The target is a general secretion pathway GspH domain-containing protein from Candidatus Falkowbacteria, possibly a single domain of it.

Target sequence: MAVITIPALRHYEPSIKLKAESRQLVSDLRYAQQLTVTEQKTHYVEIDLIGKRYLVVKQENPSSPLKTVGLTEGINWQSVTGFDNNRVVFNSYGAVSQAGQIIIVNDQGNTYTINVKPSGYVQLQQ

Starting nanobody, numbered sequentially along the chain: QVQLVESGGGLVQPGRSLRLSCAASGYTFSKFPSAWYRQAPGKQRELVASILVDGKTAYADSVKGRFTISRDNGKNTVYLQMNSLKPEDTAVYYCNVNAGKYWGQGTQVTVSS

Folding the sequences together gives this model.
Amino acid sequence: MAVITIPALRHYEPSIKLKAESRQLVSDLRYAQQLTVTEQKTHYVEIDLIGKRYLVVKQENPSSPLKTVGLTEGINWQSVTGFDNNRVVFNSYGAVSQAGQIIIVNDQGNTYTINVKPSGYVQLQQ
Amino acid sequence: QVQLVESGGGLVQPGRSLRLSCAASGYTFSKFPSAWYRQAPGKQRELVASILVDGKTAYADSVKGRFTISRDNGKNTVYLQMNSLKPEDTAVYYCNVNAGKYWGQGTQVTVSS
């Protein structure tokens, strides 16, 4: 039982929230993609740097986001690259016109990387 | 062990400029996002500007075009250049690093004739 050291336990505790939030963002990216394909109407996920949140938005009704998800205290955007206006935009085939990367960081410096491939494939890696 | 020290505040006339600095010890700005917040009396603290690790910046609508956030990794310092100051910019300005965990003590900015 005393095999687990204090440093190892500390590393895992702060990253639990980071992992959960990263998985939620992946799920919401796939949600926006699915909506675009099934409804044949453009949807996107907007990364709001100032608001420390992201929004799932139907392009034709941008003032009424479908979801708004705030990042938990202690978590923030580290990098958002490849997307005009910080929007991951899906087309009716489920692909994106702009591939890119989102990196989320916690107060310990742990990160998760979300890669969005040209096909619309969303990959989570630590 | 992280300490953040804001400086550069003061009393200035409308239309003038100030440059705020946030120097850190025990923390490396280049590895984490940084932000400036402000709080006017009786109001909620609001995010003014942020800078990500990749250098991407974002600004509140009320300061876009007038304020610029920047980072000097060699000096371990984050700056807020505030141009064309208005009375409504009057507030205590706080430096904040990495997802909201570390805060400075704040520096007062007063814009009045």

Nothing here was measured in the lab; all structures and binding effects are computational predictions.

The first mutant, carrying S50H, L52F and Y59E, was predicted to lose affinity relative to the starting nanobody. It brought two rings and a negative charge into the binder's CDR2. Neither design could be placed on the target with confidence, so there were no contacts to explain the loss.

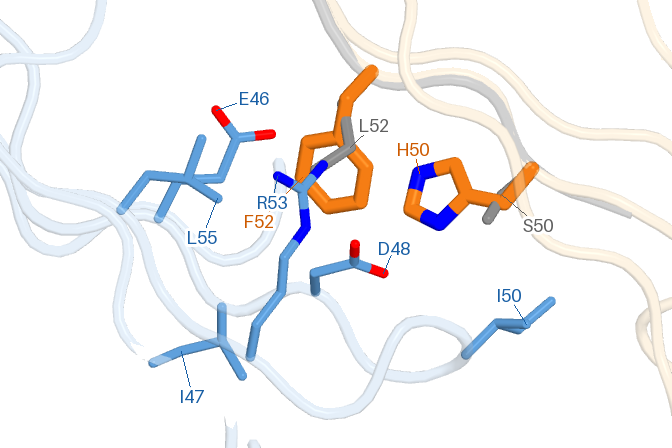
L52F and S50H near target Ile47, Asp48 and Ile50, with the old binder overlaid on the new pose; old side chains are gray, new ones orange and target residues blue. Only one of the repeated predictions is pictured each time, with dashes for its possible hydrogen bonds; the description keeps to bonds found in a majority of the models.

Following F32Q, L52F and A99L, the target was expected to be bound worse than by the baseline, still the starting sequence. CDR1 traded an aromatic ring for a polar amide, while CDR2 and CDR3 gained greasy bulk. The binding position remained uncertain.

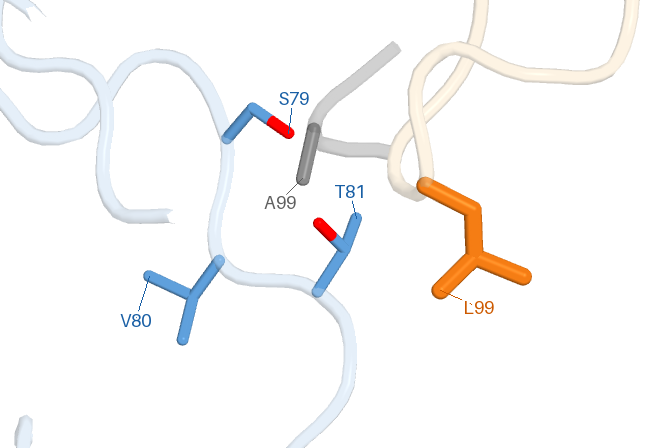
A99L near target Ser79, Val80 and Thr81, with the old binder overlaid on the new pose.

What Y59W, N98L and K101Y did, basically, was reduce predicted binding. They enlarged a ring in CDR2 and made CDR3 more hydrophobic, but the extra nonpolar surface found no convincing place on the target.

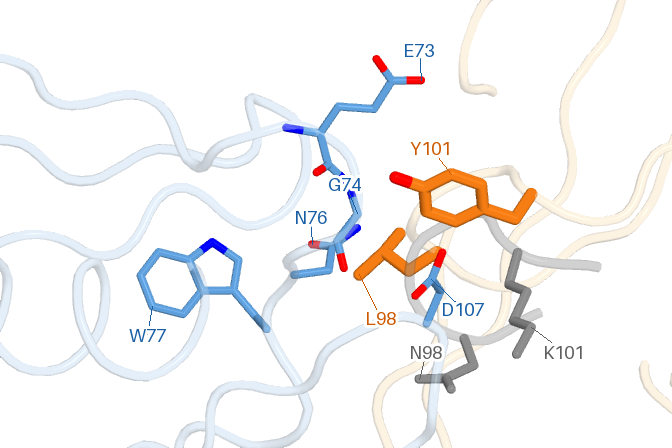
N98L and K101Y near target Asn76, Trp77 and Asp107, with the old binder overlaid on the new pose.

With Y59W and N96T, the binder likely ranked below the baseline. Here the tryptophan was paired with a short, branched side chain at the base of CDR3, and again no reliable complex emerged to show why it fell short.

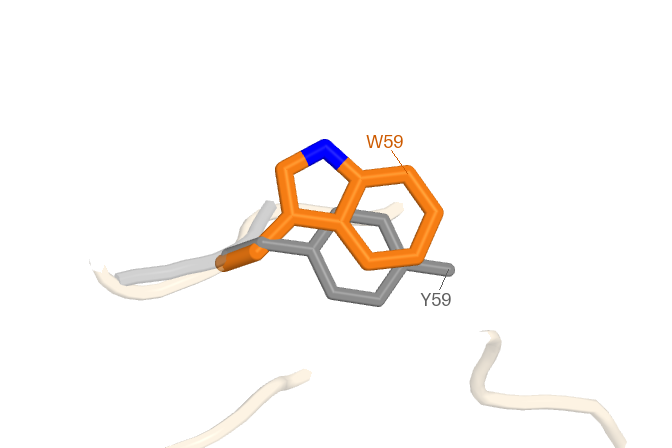
Y59W, with the old binder overlaid on the new pose and no target residue near enough to draw.

The L52M and D54N mutant lost affinity in the model. These CDR2 mutations made one side chain more flexible and removed the charge from another, leaving the binder's placement unresolved.

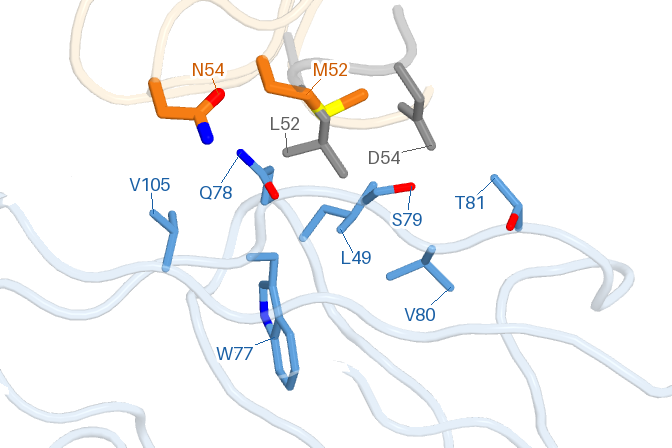
L52M and D54N beside target Leu49 and the stretch from Trp77 to Thr81.

After D54S, Y59R and N98K, computed binding was weaker than the baseline's. Together they made CDR2 and CDR3 more positive, without yielding an interface trustworthy enough to interpret.

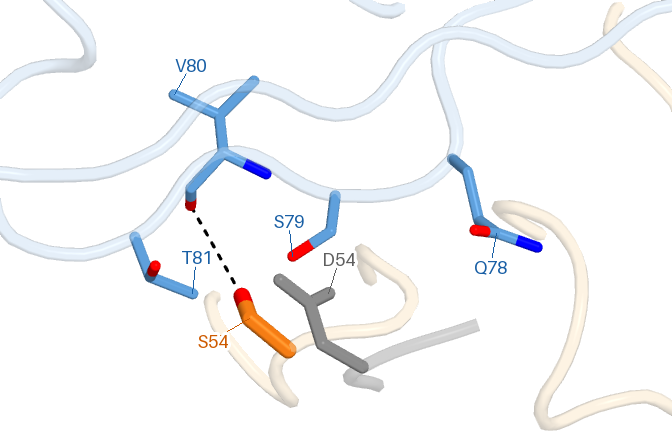
D54S beside target Gln78, Ser79, Val80 and Thr81.

The effect of S50Y and Y59L was to boost predicted binding, and the nanobody now took up a credible pose. In CDR2, its Tyr50 hydrogen-bonded to Asn76 on a target strand, while Leu59 just grazed Ile50 in a target loop. Tyrosine carries its hydroxyl much farther out than serine, which plausibly helped, though shrinking residue 59 may also have mattered. Both mutations were carried forward as the new baseline.

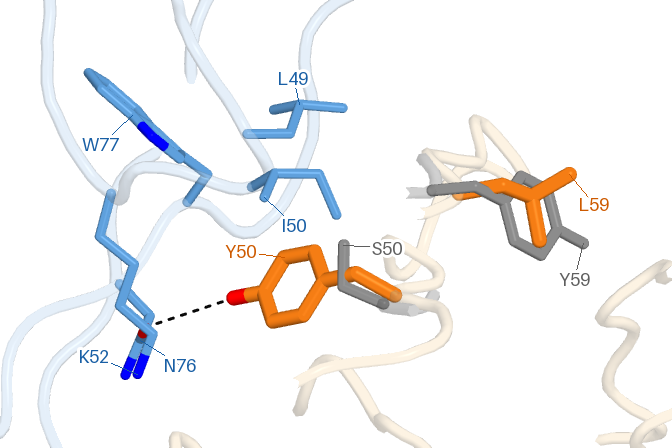
S50Y and Y59L near target Leu49, Ile50, Asn76 and Trp77.

With L52F, A58L and G100R, the binder was predicted to rank far below that baseline, and the pose was no longer reliable. Its Leu52 had nestled against target Leu49 and the strand from Trp77 to Val80, its Ala58 had rested on Leu49 and Ile50, and its Gly100 had brushed Asn76. All three replacements were larger, so crowding is a reasonable guess, with no single culprit identifiable.

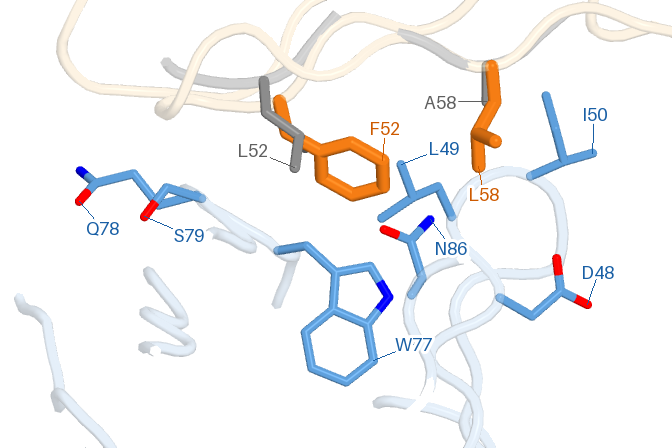
L52F and A58L near target Leu49, Ile50 and Trp77, with the mutant overlaid on the earlier pose.

The F32Y, N98Q and A99V mutant lost a great deal of predicted affinity, along with any dependable pose. In CDR1, Phe32 had lain against target Val105, Asp107 and Gly109. In CDR3, Asn98 had hydrogen-bonded to the backbone of target Asp107, and Ala99 had packed on target Asn76 and bonded to it through its own backbone. Added bulk could have upset either patch.

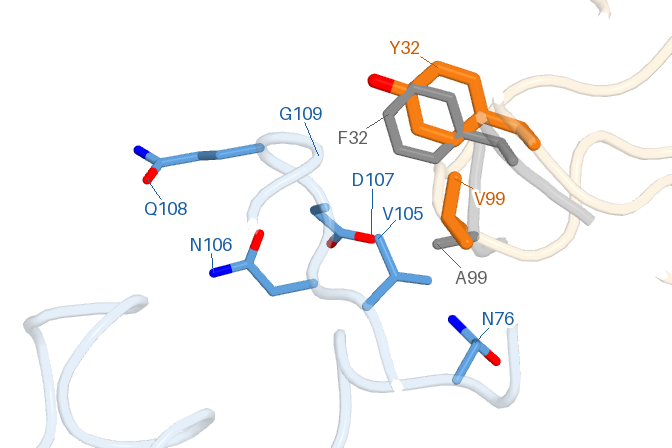
A99V and F32Y near target Asn76, Val105, Asp107 and Gly109.

Following Y50F, D54M and L59T, the target was expected to be bound far worse, and the binder's position became uncertain. Phenylalanine lacks the hydroxyl with which Tyr50 had reached target Asn76. Methionine likewise could not reproduce the polar role of Asp54, which had sat against target Ser79 and Thr81 and hydrogen-bonded to the Val80 backbone. These losses probably mattered more than changing Leu59, which had only skimmed target Ile50.

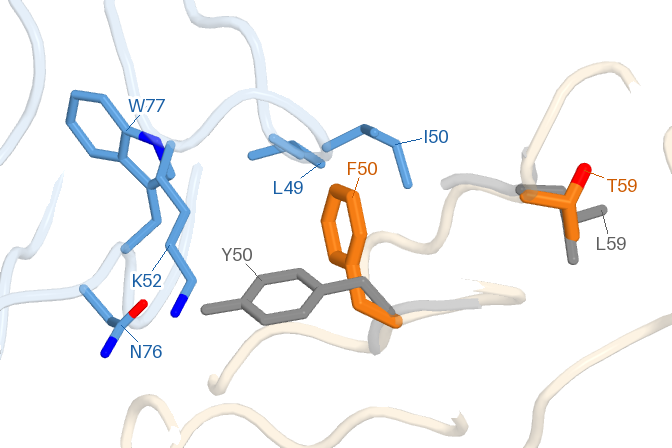
Y50F and L59T near target Ile50, Asn76 and Trp77, with the mutant overlaid on the earlier pose.

On their own, N98Q and A99V reduced predicted binding, though the pose survived. The longer Gln98 gave up the bond to the backbone of target Asp107 and instead packed on and hydrogen-bonded to Asn76. Val99 lost alanine's hold on Asn76 and barely reached Asp107. Elsewhere, binder Tyr50 gained contact with target Leu49, while binder Lys101 left Asp107. Since the same pair had fared much worse alongside F32Y, that extra hydroxyl in CDR1 appears to have been unwelcome.

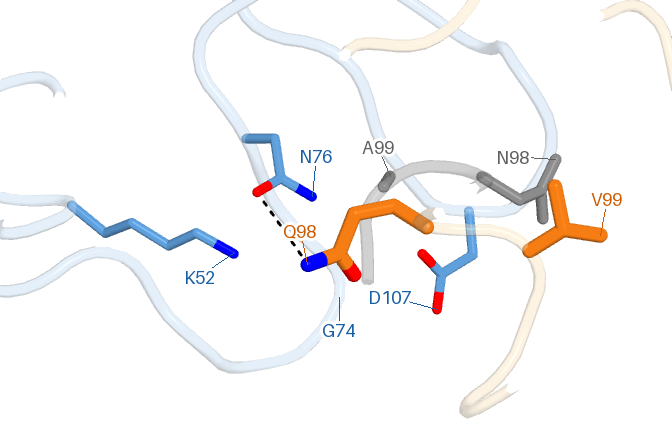
A99V and N98Q near target Asn76 and Asp107, with the old binder overlaid on the new pose.

With D54I and A58S, the binder fell far below the baseline in the predictions and could not be placed confidently. Isoleucine had no way to keep Asp54's hydrogen bond to the backbone of target Val80, and serine put a hydroxyl where Ala58 had met the greasy target Leu49 and Ile50. Either mismatch could account for the result.

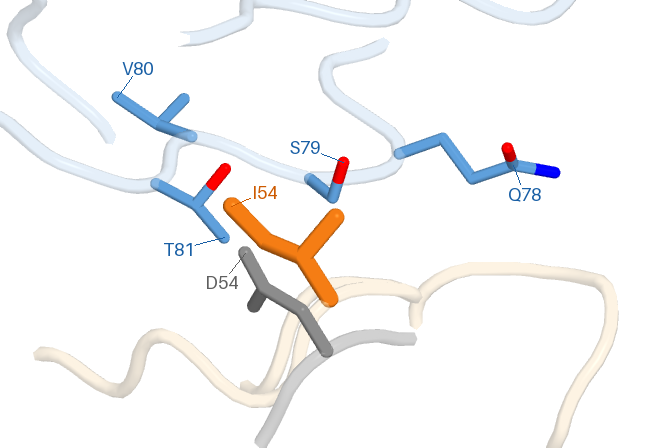
D54I beside target Ser79, Val80 and Thr81, with the mutant overlaid on the earlier pose.

The A58P, N98Q and A99V mutant gained a great deal of predicted affinity and became the baseline. Pro58 packed on target Leu49 and Ile50, as alanine had. Gln98 and Val99 gave up their predecessors' hydrogen bonds and only lightly touched target Asn106 and Asp107. Binder Pro33 picked up target Val105, while three binder-to-target contacts disappeared: Phe32 with Asp107, Leu52 with Val80, and the hydrogen bond from Lys56 to Asn86.

Because the CDR3 pair alone had lowered predicted binding, A58P made the difference in this combination. The contacts do not explain so large a gain, but proline may have stiffened the end of CDR2 in a useful shape while keeping it nonpolar.

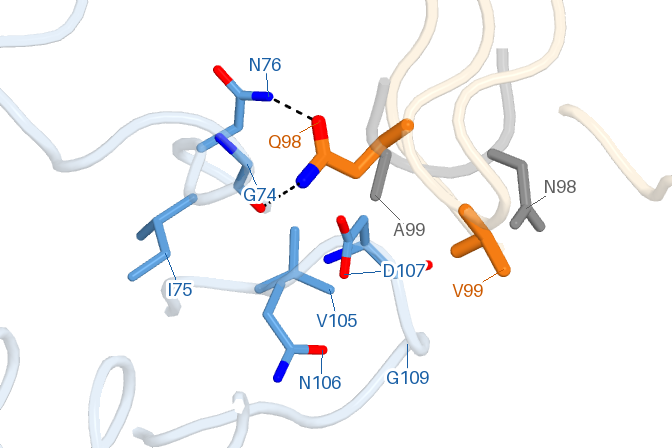
A99V and N98Q near target Asn76, Asn106 and Asp107, with the old binder overlaid on the new pose.

After D54N and V99A, computed binding was far weaker than the new baseline's, and no convincing pose remained. Binder Asp54 had packed on target Ser79 and Thr81 and hydrogen-bonded to Ser79 and the Val80 backbone. Asparagine is similar in size but neutral, with one accepting oxygen replaced by a donor group. That seems a likelier cause than losing Val99's faint touch on target Asn106 and Asp107, although the two were not separated.

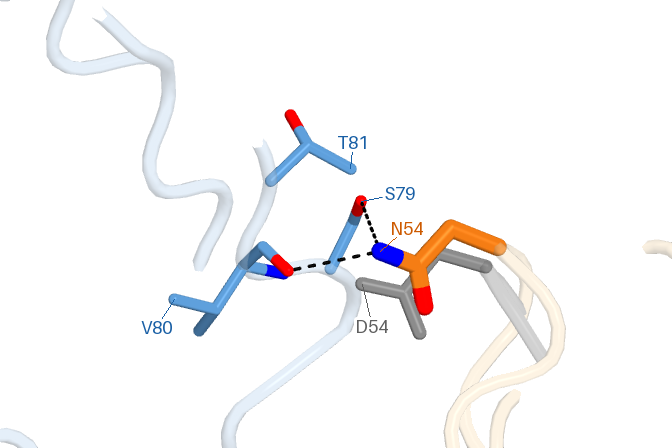
D54N beside target Ser79, Val80 and Thr81.

What F32W and D54A did was sharply reduce predicted binding while preserving a pose. Binder Trp32 lay on target Gly109 just as phenylalanine had, gaining no partner for its size. Ala54 lost both of aspartate's hydrogen bonds and merely grazed target Gln78, Ser79 and Thr81. Binder Lys56 recovered its bond to target Asn86, apparently too little to compensate.

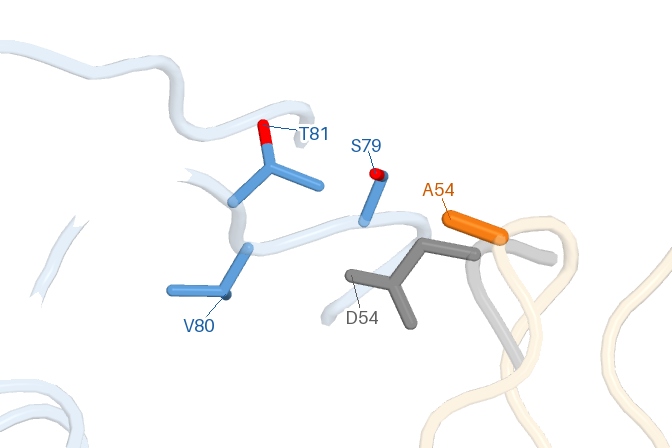
D54A beside target Ser79, Val80 and Thr81.

With Y50S, Q98N and V99A, all returns to starting residues, the binder was predicted to rank far below the baseline. Tyr50 had packed on target Asn76 and hydrogen-bonded to the Trp77 backbone, whereas Ser50 only brushed target Ile50. Binder Leu52 also lost target Ser79. CDR3 actually made closer contact, with Asn98 bonding to the backbone of target Asp107 again and Ala99 packing on target Gly74 and Ile75. This suggests that CDR2's grip on the strand counted for more than those gains.

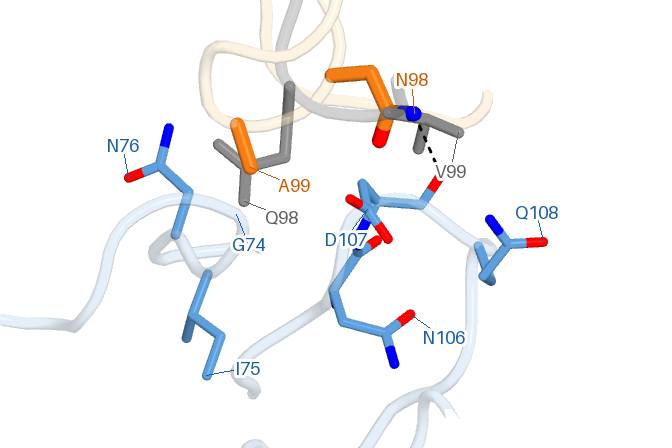
V99A and Q98N near target Gly74, Ile75 and Asp107, with the old binder overlaid on the new pose.

The best design overall carried S50Y, A58P, Y59L, N98Q and A99V. It was predicted to bind far better than the start, with moderate confidence in its interface.

Final sequence: QVQLVESGGGLVQPGRSLRLSCAASGYTFSKFPSAWYRQAPGKQRELVAYILVDGKTPLADSVKGRFTISRDNGKNTVYLQMNSLKPEDTAVYYCNVQVGKYWGQGTQVTVSS

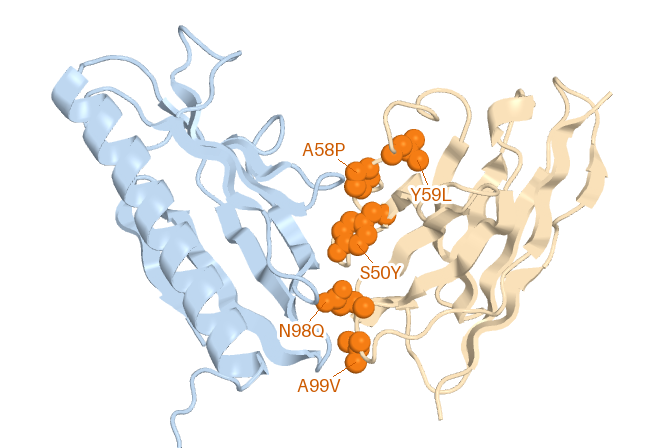
The final complex, with the target pale blue, the binder pale orange and side chains that differ from the start as orange spheres.

The predictions favor a binder that lays CDR2 along the target strand from Asn76 to Thr81. That calls for a long aromatic side chain with a hydroxyl at binder position 50, leucine packed against the strand at 52, a backbone hydrogen bond from Val53 to target Gln78, and aspartate at 54 to engage target Ser79 and the Val80 backbone. The target's Leu49 and Ile50 favor compact nonpolar partners, with proline at 58 supported by framework Leu47 and the chain of Lys56. At the other side, binder Phe32 and Pro33 cover target Gly109 and Val105, and Lys101 rests on Asp107. Glutamine at 98 and valine at 99 were favored only in company with Pro58.

The predictions argue against replacing Asp54, removing Tyr50's hydroxyl or ring, enlarging residues 32 or 52, and putting a bulky or polar side chain at 58. Most of those warnings come from combined mutations, so they are stronger as a pattern than as verdicts on any one residue.